Mutating a minibinder against a cotton zinc-binding domain protein

The starting design is a helical minibinder of 68 residues. It lays its first and third helices against an arginine-rich patch on the target, a reverse transcriptase zinc-binding domain-containing protein from Gossypium, of which this sequence may be just one domain.

Target: MGIESFRWLVGNGQSILFWEDAWCGDRPLRVEFPRLFRLALNKKGKVIDFSISKGFKEVNWTDLFSRPLLEREVQMVSSLKEAVSNMILFPEVEDKLLWKHDSK

Starting design: SNALRKAYIKDVKDMLKEAKKAFGPKSKKAKKLEKFAKKAIKKINKTDDSAKMHQLFEEFDNRDEELQ

A model of the two together, with the target as the first chain:
Amino acid sequence: MGIESFRWLVGNGQSILFWEDAWCGDRPLRVEFPRLFRLALNKKGKVIDFSISKGFKEVNWTDLFSRPLLEREVQMVSSLKEAVSNMILFPEVEDKLLWKHDSK
Amino acid sequence: SNALRKAYIKDVKDMLKEAKKAFGPKSKKAKKLEKFAKKAIKKINKTDDSAKMHQLFEEFDNRDEELQ
Repeated sequence: MGIESFRWLVGNGQSILFWEDAWCGDRPLRVEFPRLFRLALNKKGKVIDFSISKGFKEVNWTDLFSRPLLEREVQMVSSLKEAVSNMILFPEVEDKLLWKHDSK
Repeated sequence: SNALRKAYIKDVKDMLKEAKKAFGPKSKKAKKLEKFAKKAIKKINKTDDSAKMHQLFEEFDNRDEELQ
């Protein structure tokens, strides 16, 4: 009930942990993609640290992992890319932590 | 390739650790996976070819998938 009742509204991405915080979809990315999280080089990075040009469409995802990927892991990366591809960062807007039933 | 060898071996060990947590360290699944892990690590240590290390890891990963 505690942490899973909150999620982030993304602004500049400076306060949100990419893997551990719920900022994209209903659950943290480490929960949705646990195998990719295990392989991740930057497990503690903020959302902004993974972005390029305020977005995620230009990210070279294979560079983020500790070893070459198996084919089934490549498929998982495709799903991760799809999950984050439409997110856009707004540099002058602070990230906001929202209660699940709060529409602000 | 020494960095890659270490990365593959670490991943094998992490996967075994996760299986022991999920099924119990004395479960049939964990004991089987431990045998596969020891074989994979031994073979990965015997080669300097990173492509071969990848193939050996993939074989281990397939065994893990079949058990889970």

From the binder's first helix, Y8 leans on target R67, M15 lies against target R38, and D11 forms salt bridges with both. From the third, H54, F57, E58 and D61 gather around L70 in a target loop, while D61 also pairs with target R35 and R72.

Every structure and outcome here reflects a computed prediction, not a laboratory measurement. Each trial mutates the best binder so far, called the incumbent, and is judged against it.

1. Binder D61 forms salt bridges with target R35 and R72 and touches L70. Is D61W predicted to be neutral for binding? No, it is detrimental. Tryptophan spreads over those residues and reaches target E73 and M76, but the salt bridges vanish and neighbouring contacts rearrange. Extra surface apparently cannot replace a negative charge between arginines.

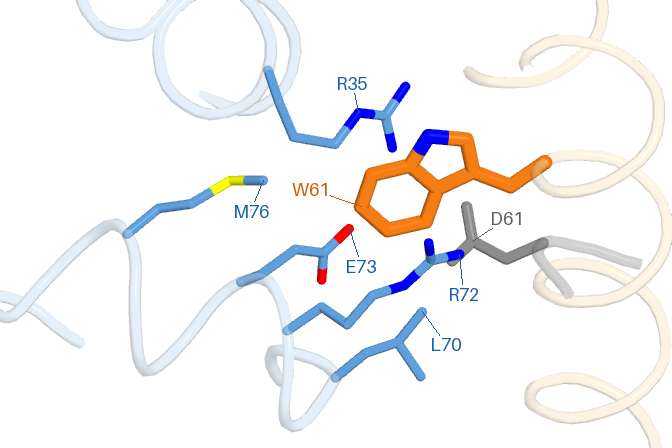
D61W beside target R35, L70 and R72, with the old side chain gray, the new one orange and target residues blue. In every panel, a dashed line is a polar contact in that particular model; the text follows the consensus of the predictions, so the two can differ.

2. Binder L4 only grazes target S66, R67 and P68. Does L4Q reduce predicted binding? Yes, it does. Glutamine keeps just a faint touch on P68. Such light contacts explain little, though leucine may offer useful nonpolar cover at the edge of the loop.

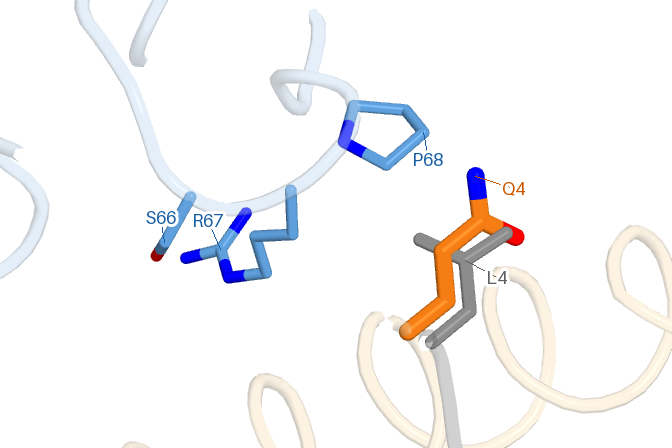
L4Q near target S66, R67 and P68.

3. Binder A7 brushes target S66 and R67, and F57 rests against R67 and L70. How is predicted binding affected by A7G/F57R? Very negatively, and the complex can no longer be placed with confidence. Arginine may be repelled by R67, and glycine may loosen the first helix, but the two effects cannot be separated.

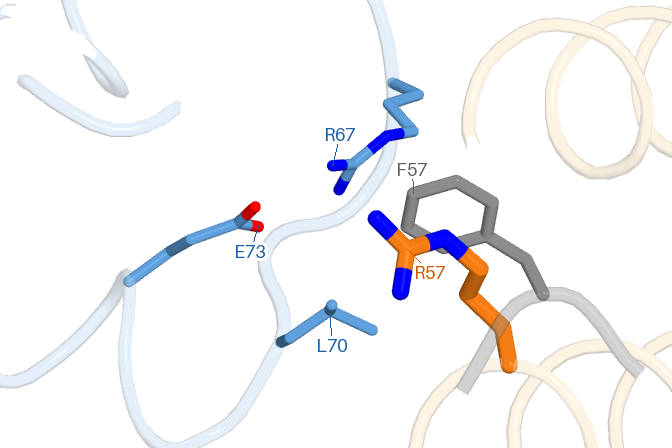
F57R, from A7G/F57R, with target R67, L70 and E73.

4. Is modelled complex formation favoured or disfavoured by F57D, which replaces that same ring between target R67 and L70? Strongly disfavoured. No reliable binding arrangement emerges. Although an arginine is nearby, partly burying a carboxylate against leucine probably costs more than any charge pairing returns.

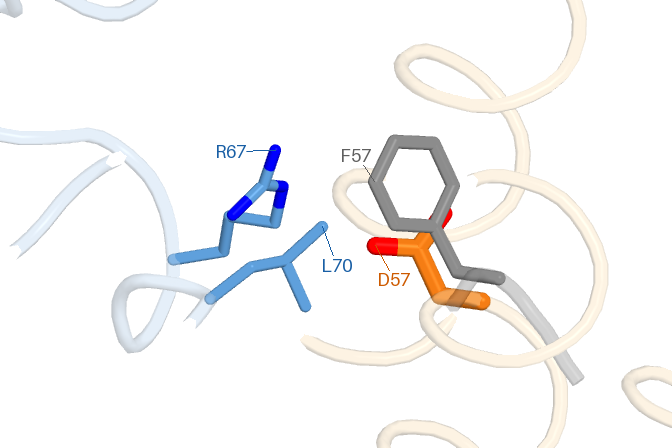
F57D with target R67 and L70.

5. Would you expect F57H/E65D to help engagement, given that binder F57 meets target R67 and L70 while E65 just skims R72? No, it should hinder it severely. The docking again becomes uncertain. Histidine keeps a ring but adds polarity, which may suit L70 poorly, though E65D could share the blame.

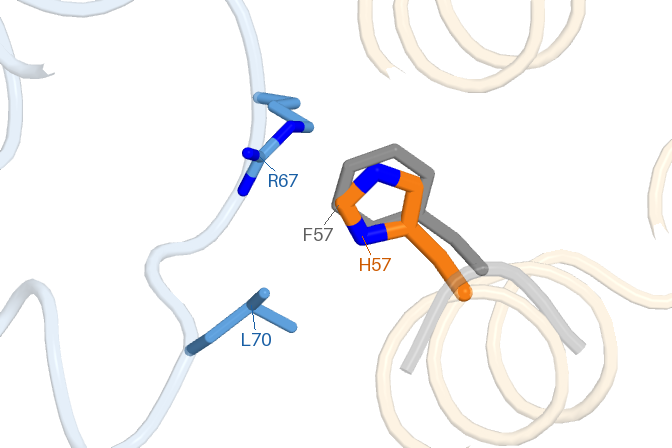
F57H, from F57H/E65D, with target R67 and L70.

6. Is F57A, which removes the ring lying against target R67 and L70, predicted to bind more tightly or more loosely than the incumbent? More loosely. Alanine keeps L70 but not R67, and binder M15 leaves target R38. New contacts, including a salt bridge from binder D64 to target R72, evidently fall short of compensating. Still, this small nonpolar residue leaves the complex well defined.

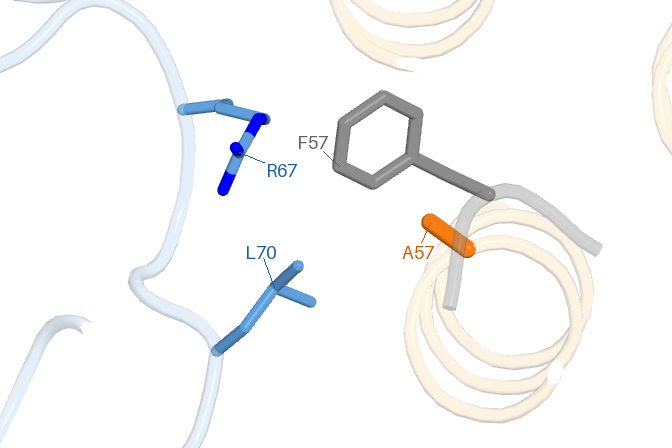
F57A with target R67 and L70.

7. Is D61E a neutral change in the prediction, lengthening the acid that links target R35 and R72 beside L70? No, it is highly detrimental. Glutamate retains both salt bridges, and binder E65 gains one with target R35, so the contacts do not explain the drop. Perhaps the longer, more flexible side chain fits this space less well.

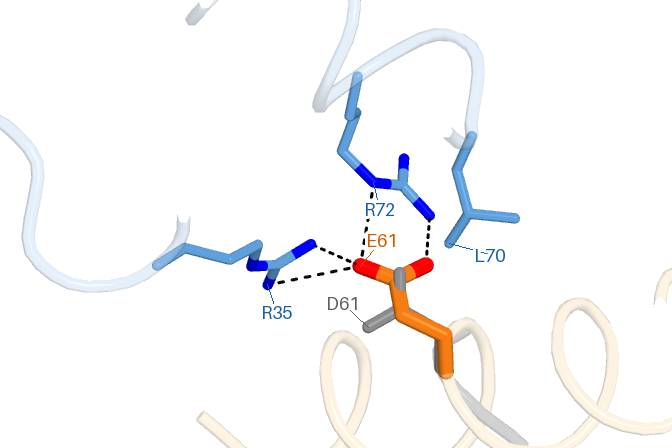
D61E with target R35, L70 and R72.

8. Binder D11 pairs with target R38 and R67 but also sits near the like-charged E73, while binder D64 has no lasting target contact. Does D11S/D64L reduce predicted binding? No, it increases it, and this variant becomes the incumbent. S11 hydrogen-bonds to R67, and L64 still makes no regular contact. Binder M15 shifts from R38 to target R35, as binder D14 and E18 settle against R38. Relief of repulsion from E73 is plausible, but neither mutation is tested alone.

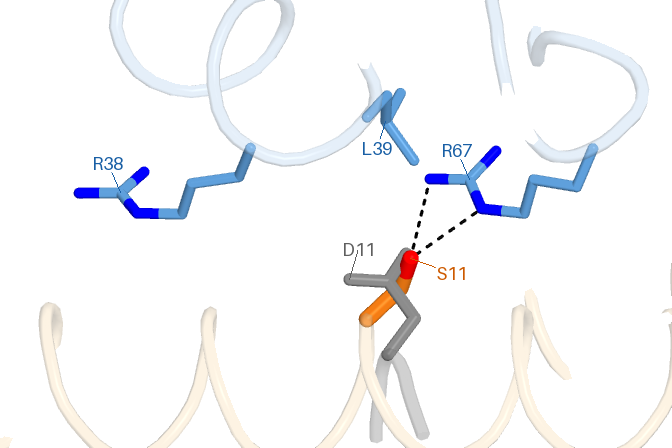
D11S, from D11S/D64L, with target R38, L39 and R67.

9. Binder H54 lies against target P68 and L70. How is modelled binding affected by H54V? Very negatively. Valine hardly reaches L70 and misses P68, while binder L4 slides from target R67 to P68 and binder K21 comes close to the like-charged target R38. A short, branched side chain seems unable to cover the loop as histidine does.

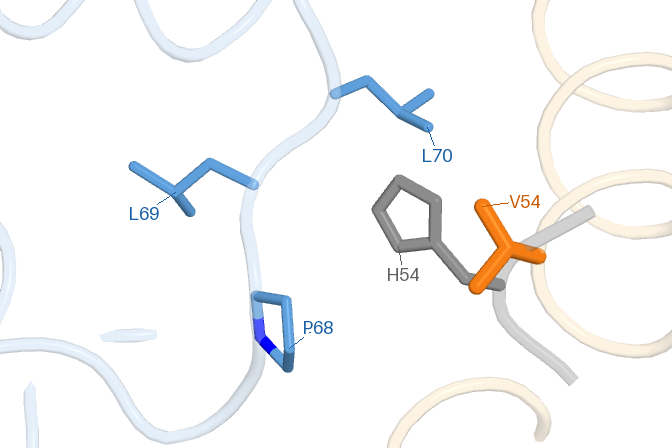
H54V with target P68, L69 and L70.

10. Binder S11 hydrogen-bonds to target R67. Is complex formation predicted to be favoured or disfavoured by S11K? Heavily disfavoured. The binder finds no dependable position. The likely cause is a long, positive side chain pushed in among target R35, R38 and R67.

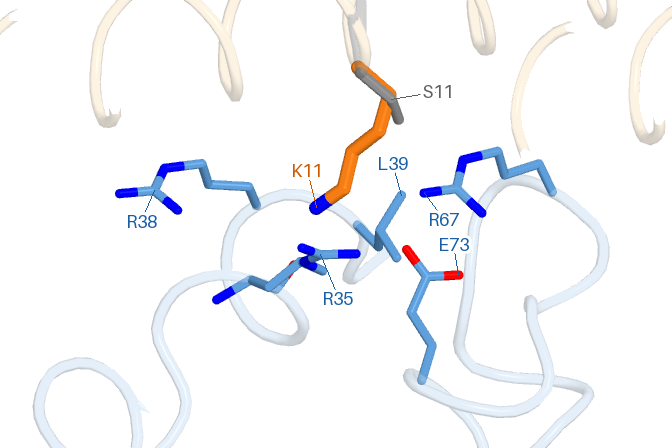
S11K laid onto the earlier design's pose, with target R35, R38, R67 and E73.

11. Binder Y8 leans on target R67. Would you expect Y8T to help the binder engage? No, it should greatly hinder engagement, and the modelled placement becomes unreliable. An aromatic face is a good partner for arginine's flat, charged end. Threonine probably lacks the reach, and it is also less suited to a helix.

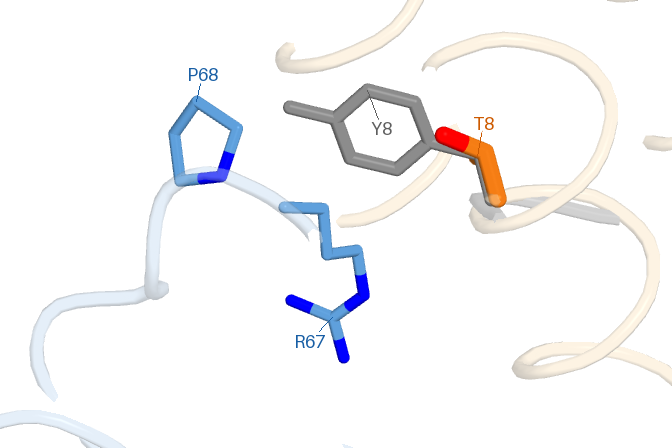
Y8T laid onto the earlier design's pose, with target R67 and P68.

12. Binder E58 rests on target L70. Is the E58L variant predicted to bind more tightly or more loosely than the incumbent? Neither; it binds about as well, and the incumbent stays. Leucine makes the same contact, suggesting that glutamate's carbon stem already supplies what L70 needs here.

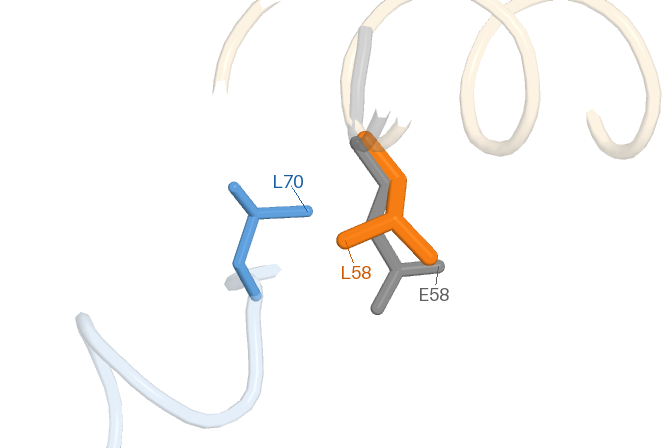
E58L with target L70.

13. Binder E18 lies along target R38 and forms a salt bridge with it. Is E18Y neutral as far as predicted binding goes? Yes, and it is not carried forward. Tyrosine stays against R38 without the salt bridge, so aromatic contact may be a roughly even trade for charge pairing.

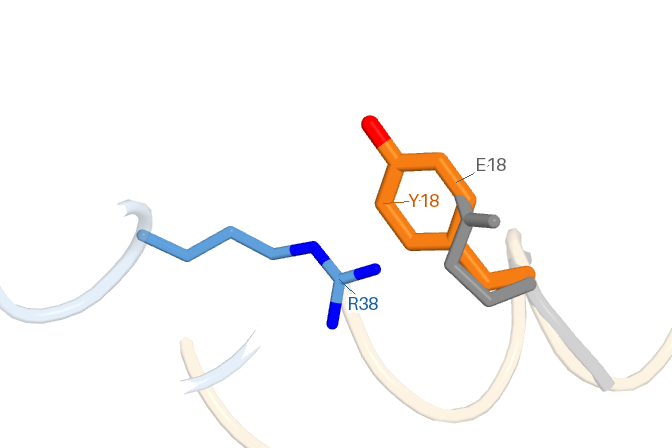
E18Y with target R38.

14. In the incumbent carrying D11S/D64L, binder F57 still contacts target R67 and L70. Does F57A reduce predicted binding here? No, it increases it, and the variant becomes the incumbent. Alanine keeps L70, and binder E58 gains a hydrogen bond to the backbone of target E71, despite nearing its negative side chain. That bond also appears in trial 6, so it cannot explain the opposite outcomes. The mutation's value evidently depends on D11S/D64L, perhaps because the first helix now sits differently.

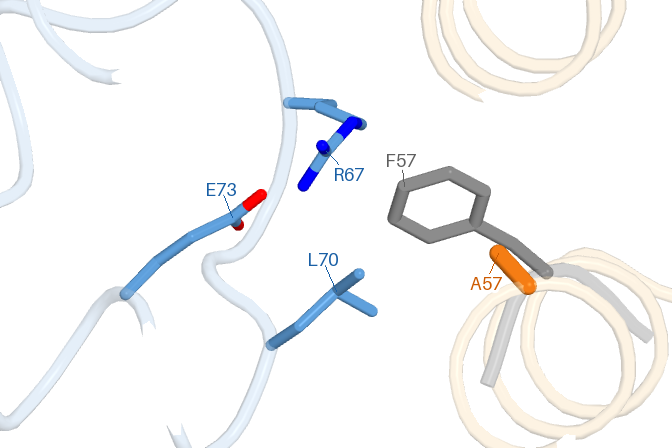
F57A with target R67, L70 and E73.

15. Binder D61 bridges target R35 and R72 and touches L70, while E65 lies against R72. How is predicted binding affected by D61E/E65D? Very negatively. E61 keeps its salt bridge to R35 but loses the one to R72, along with the L70 contact, and D65 pairs with R72 instead. D61E is the likelier cause, since it is also very costly alone in trial 7.

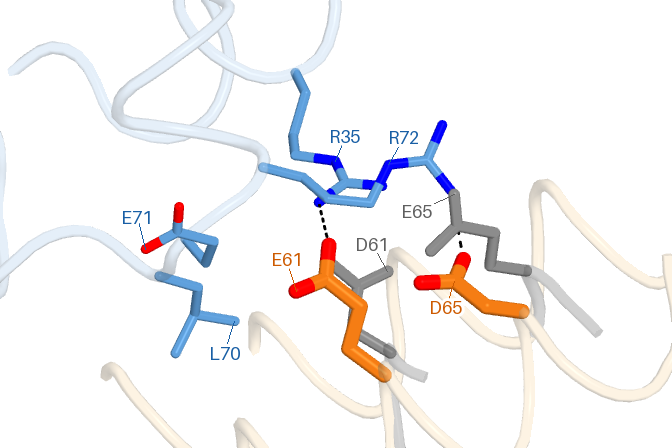
D61E/E65D with target R35, L70, E71 and R72.

16. Is modelled complex formation favoured or disfavoured by E65Y, at the binder position resting against target R72? Neither; it is essentially unaffected, and the incumbent stands. Tyrosine holds the contact, and binder N62 gains a hydrogen bond to R72. This outlying position does not appear to need a negative charge.

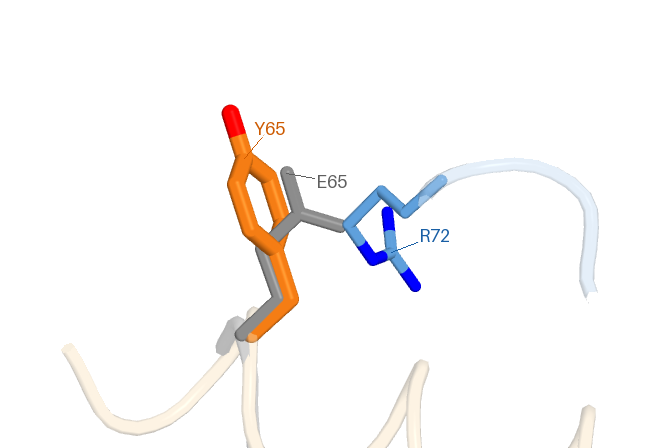
E65Y with target R72.

17. Binder M15 now rests against target R35. Would you expect M15E to help engagement? Yes, it should help, and it is carried forward. Glutamate keeps the R35 contact and forms a salt bridge with target R38, which binder E18 gives up. Binder A7 also settles against target S66. Glutamate probably suits the spot by offering a carbon stem to one arginine and a charge to the other.

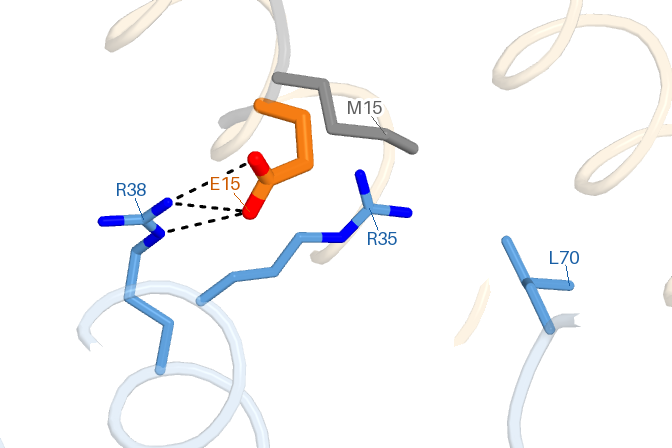
M15E with target R35, R38 and L70.

18. Binder E15 touches target R35 and pairs with R38, while H54 covers target P68 and L70. Is E15M/H54F predicted to bind more tightly or more loosely than the incumbent? More loosely. Phenylalanine extends the loop contact to target L69, but methionine hands the R38 salt bridge back to binder E18. Binder A7 also leaves target S66, and binder Q68 loses its hydrogen bond to target R72. Undoing M15E could account for the decline, leaving the effect of H54F itself unclear.

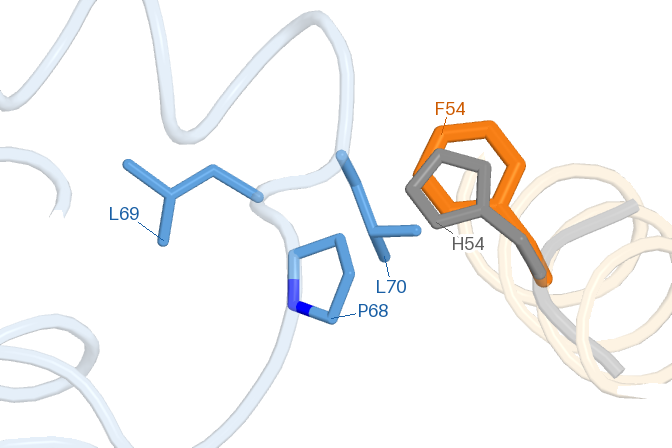
H54F, from E15M/H54F, with target P68, L69 and L70.

The best design overall comes from trial 17 and carries D11S/M15E/F57A/D64L. Its interface is modelled with confidence, and it is predicted to bind far better than the starting design.

Final design: SNALRKAYIKSVKDELKEAKKAFGPKSKKAKKLEKFAKKAIKKINKTDDSAKMHQLAEEFDNRLEELQ

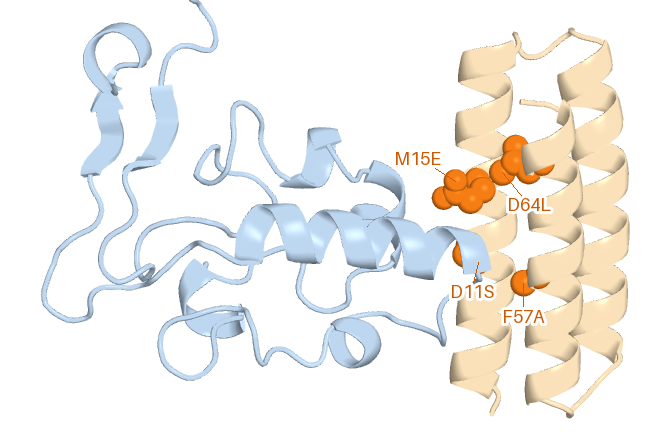
The final complex, with the target pale blue, the binder pale orange and side chains that differ from the start as orange spheres.

So what does this target want from a binder? The predictions favour well-placed acids facing its arginines. Binder position 61 does best as aspartate, between target R35 and R72, with neither glutamate nor tryptophan an adequate substitute. Position 15 does better as glutamate than methionine, reaching both R35 and R38.

Around target R67, the predictions favour tyrosine at binder position 8, leucine at 4 and a small hydrogen-bonding serine at 11, although serine's benefit is seen only together with L64. Along target P68 and L70, they favour histidine at binder position 54 and a nonpolar residue at 57, where alanine beats phenylalanine only once D11S/D64L is present. Binder positions 18, 58 and 65 are more forgiving, each accepting the uncharged replacement tried with little predicted change.

The models argue against lysine at 11, short side chains at 8 and 54, and charged or polar residues at 57. They also caution against judging by added contacts, since a variant can touch more of this target and still be predicted to bind less well.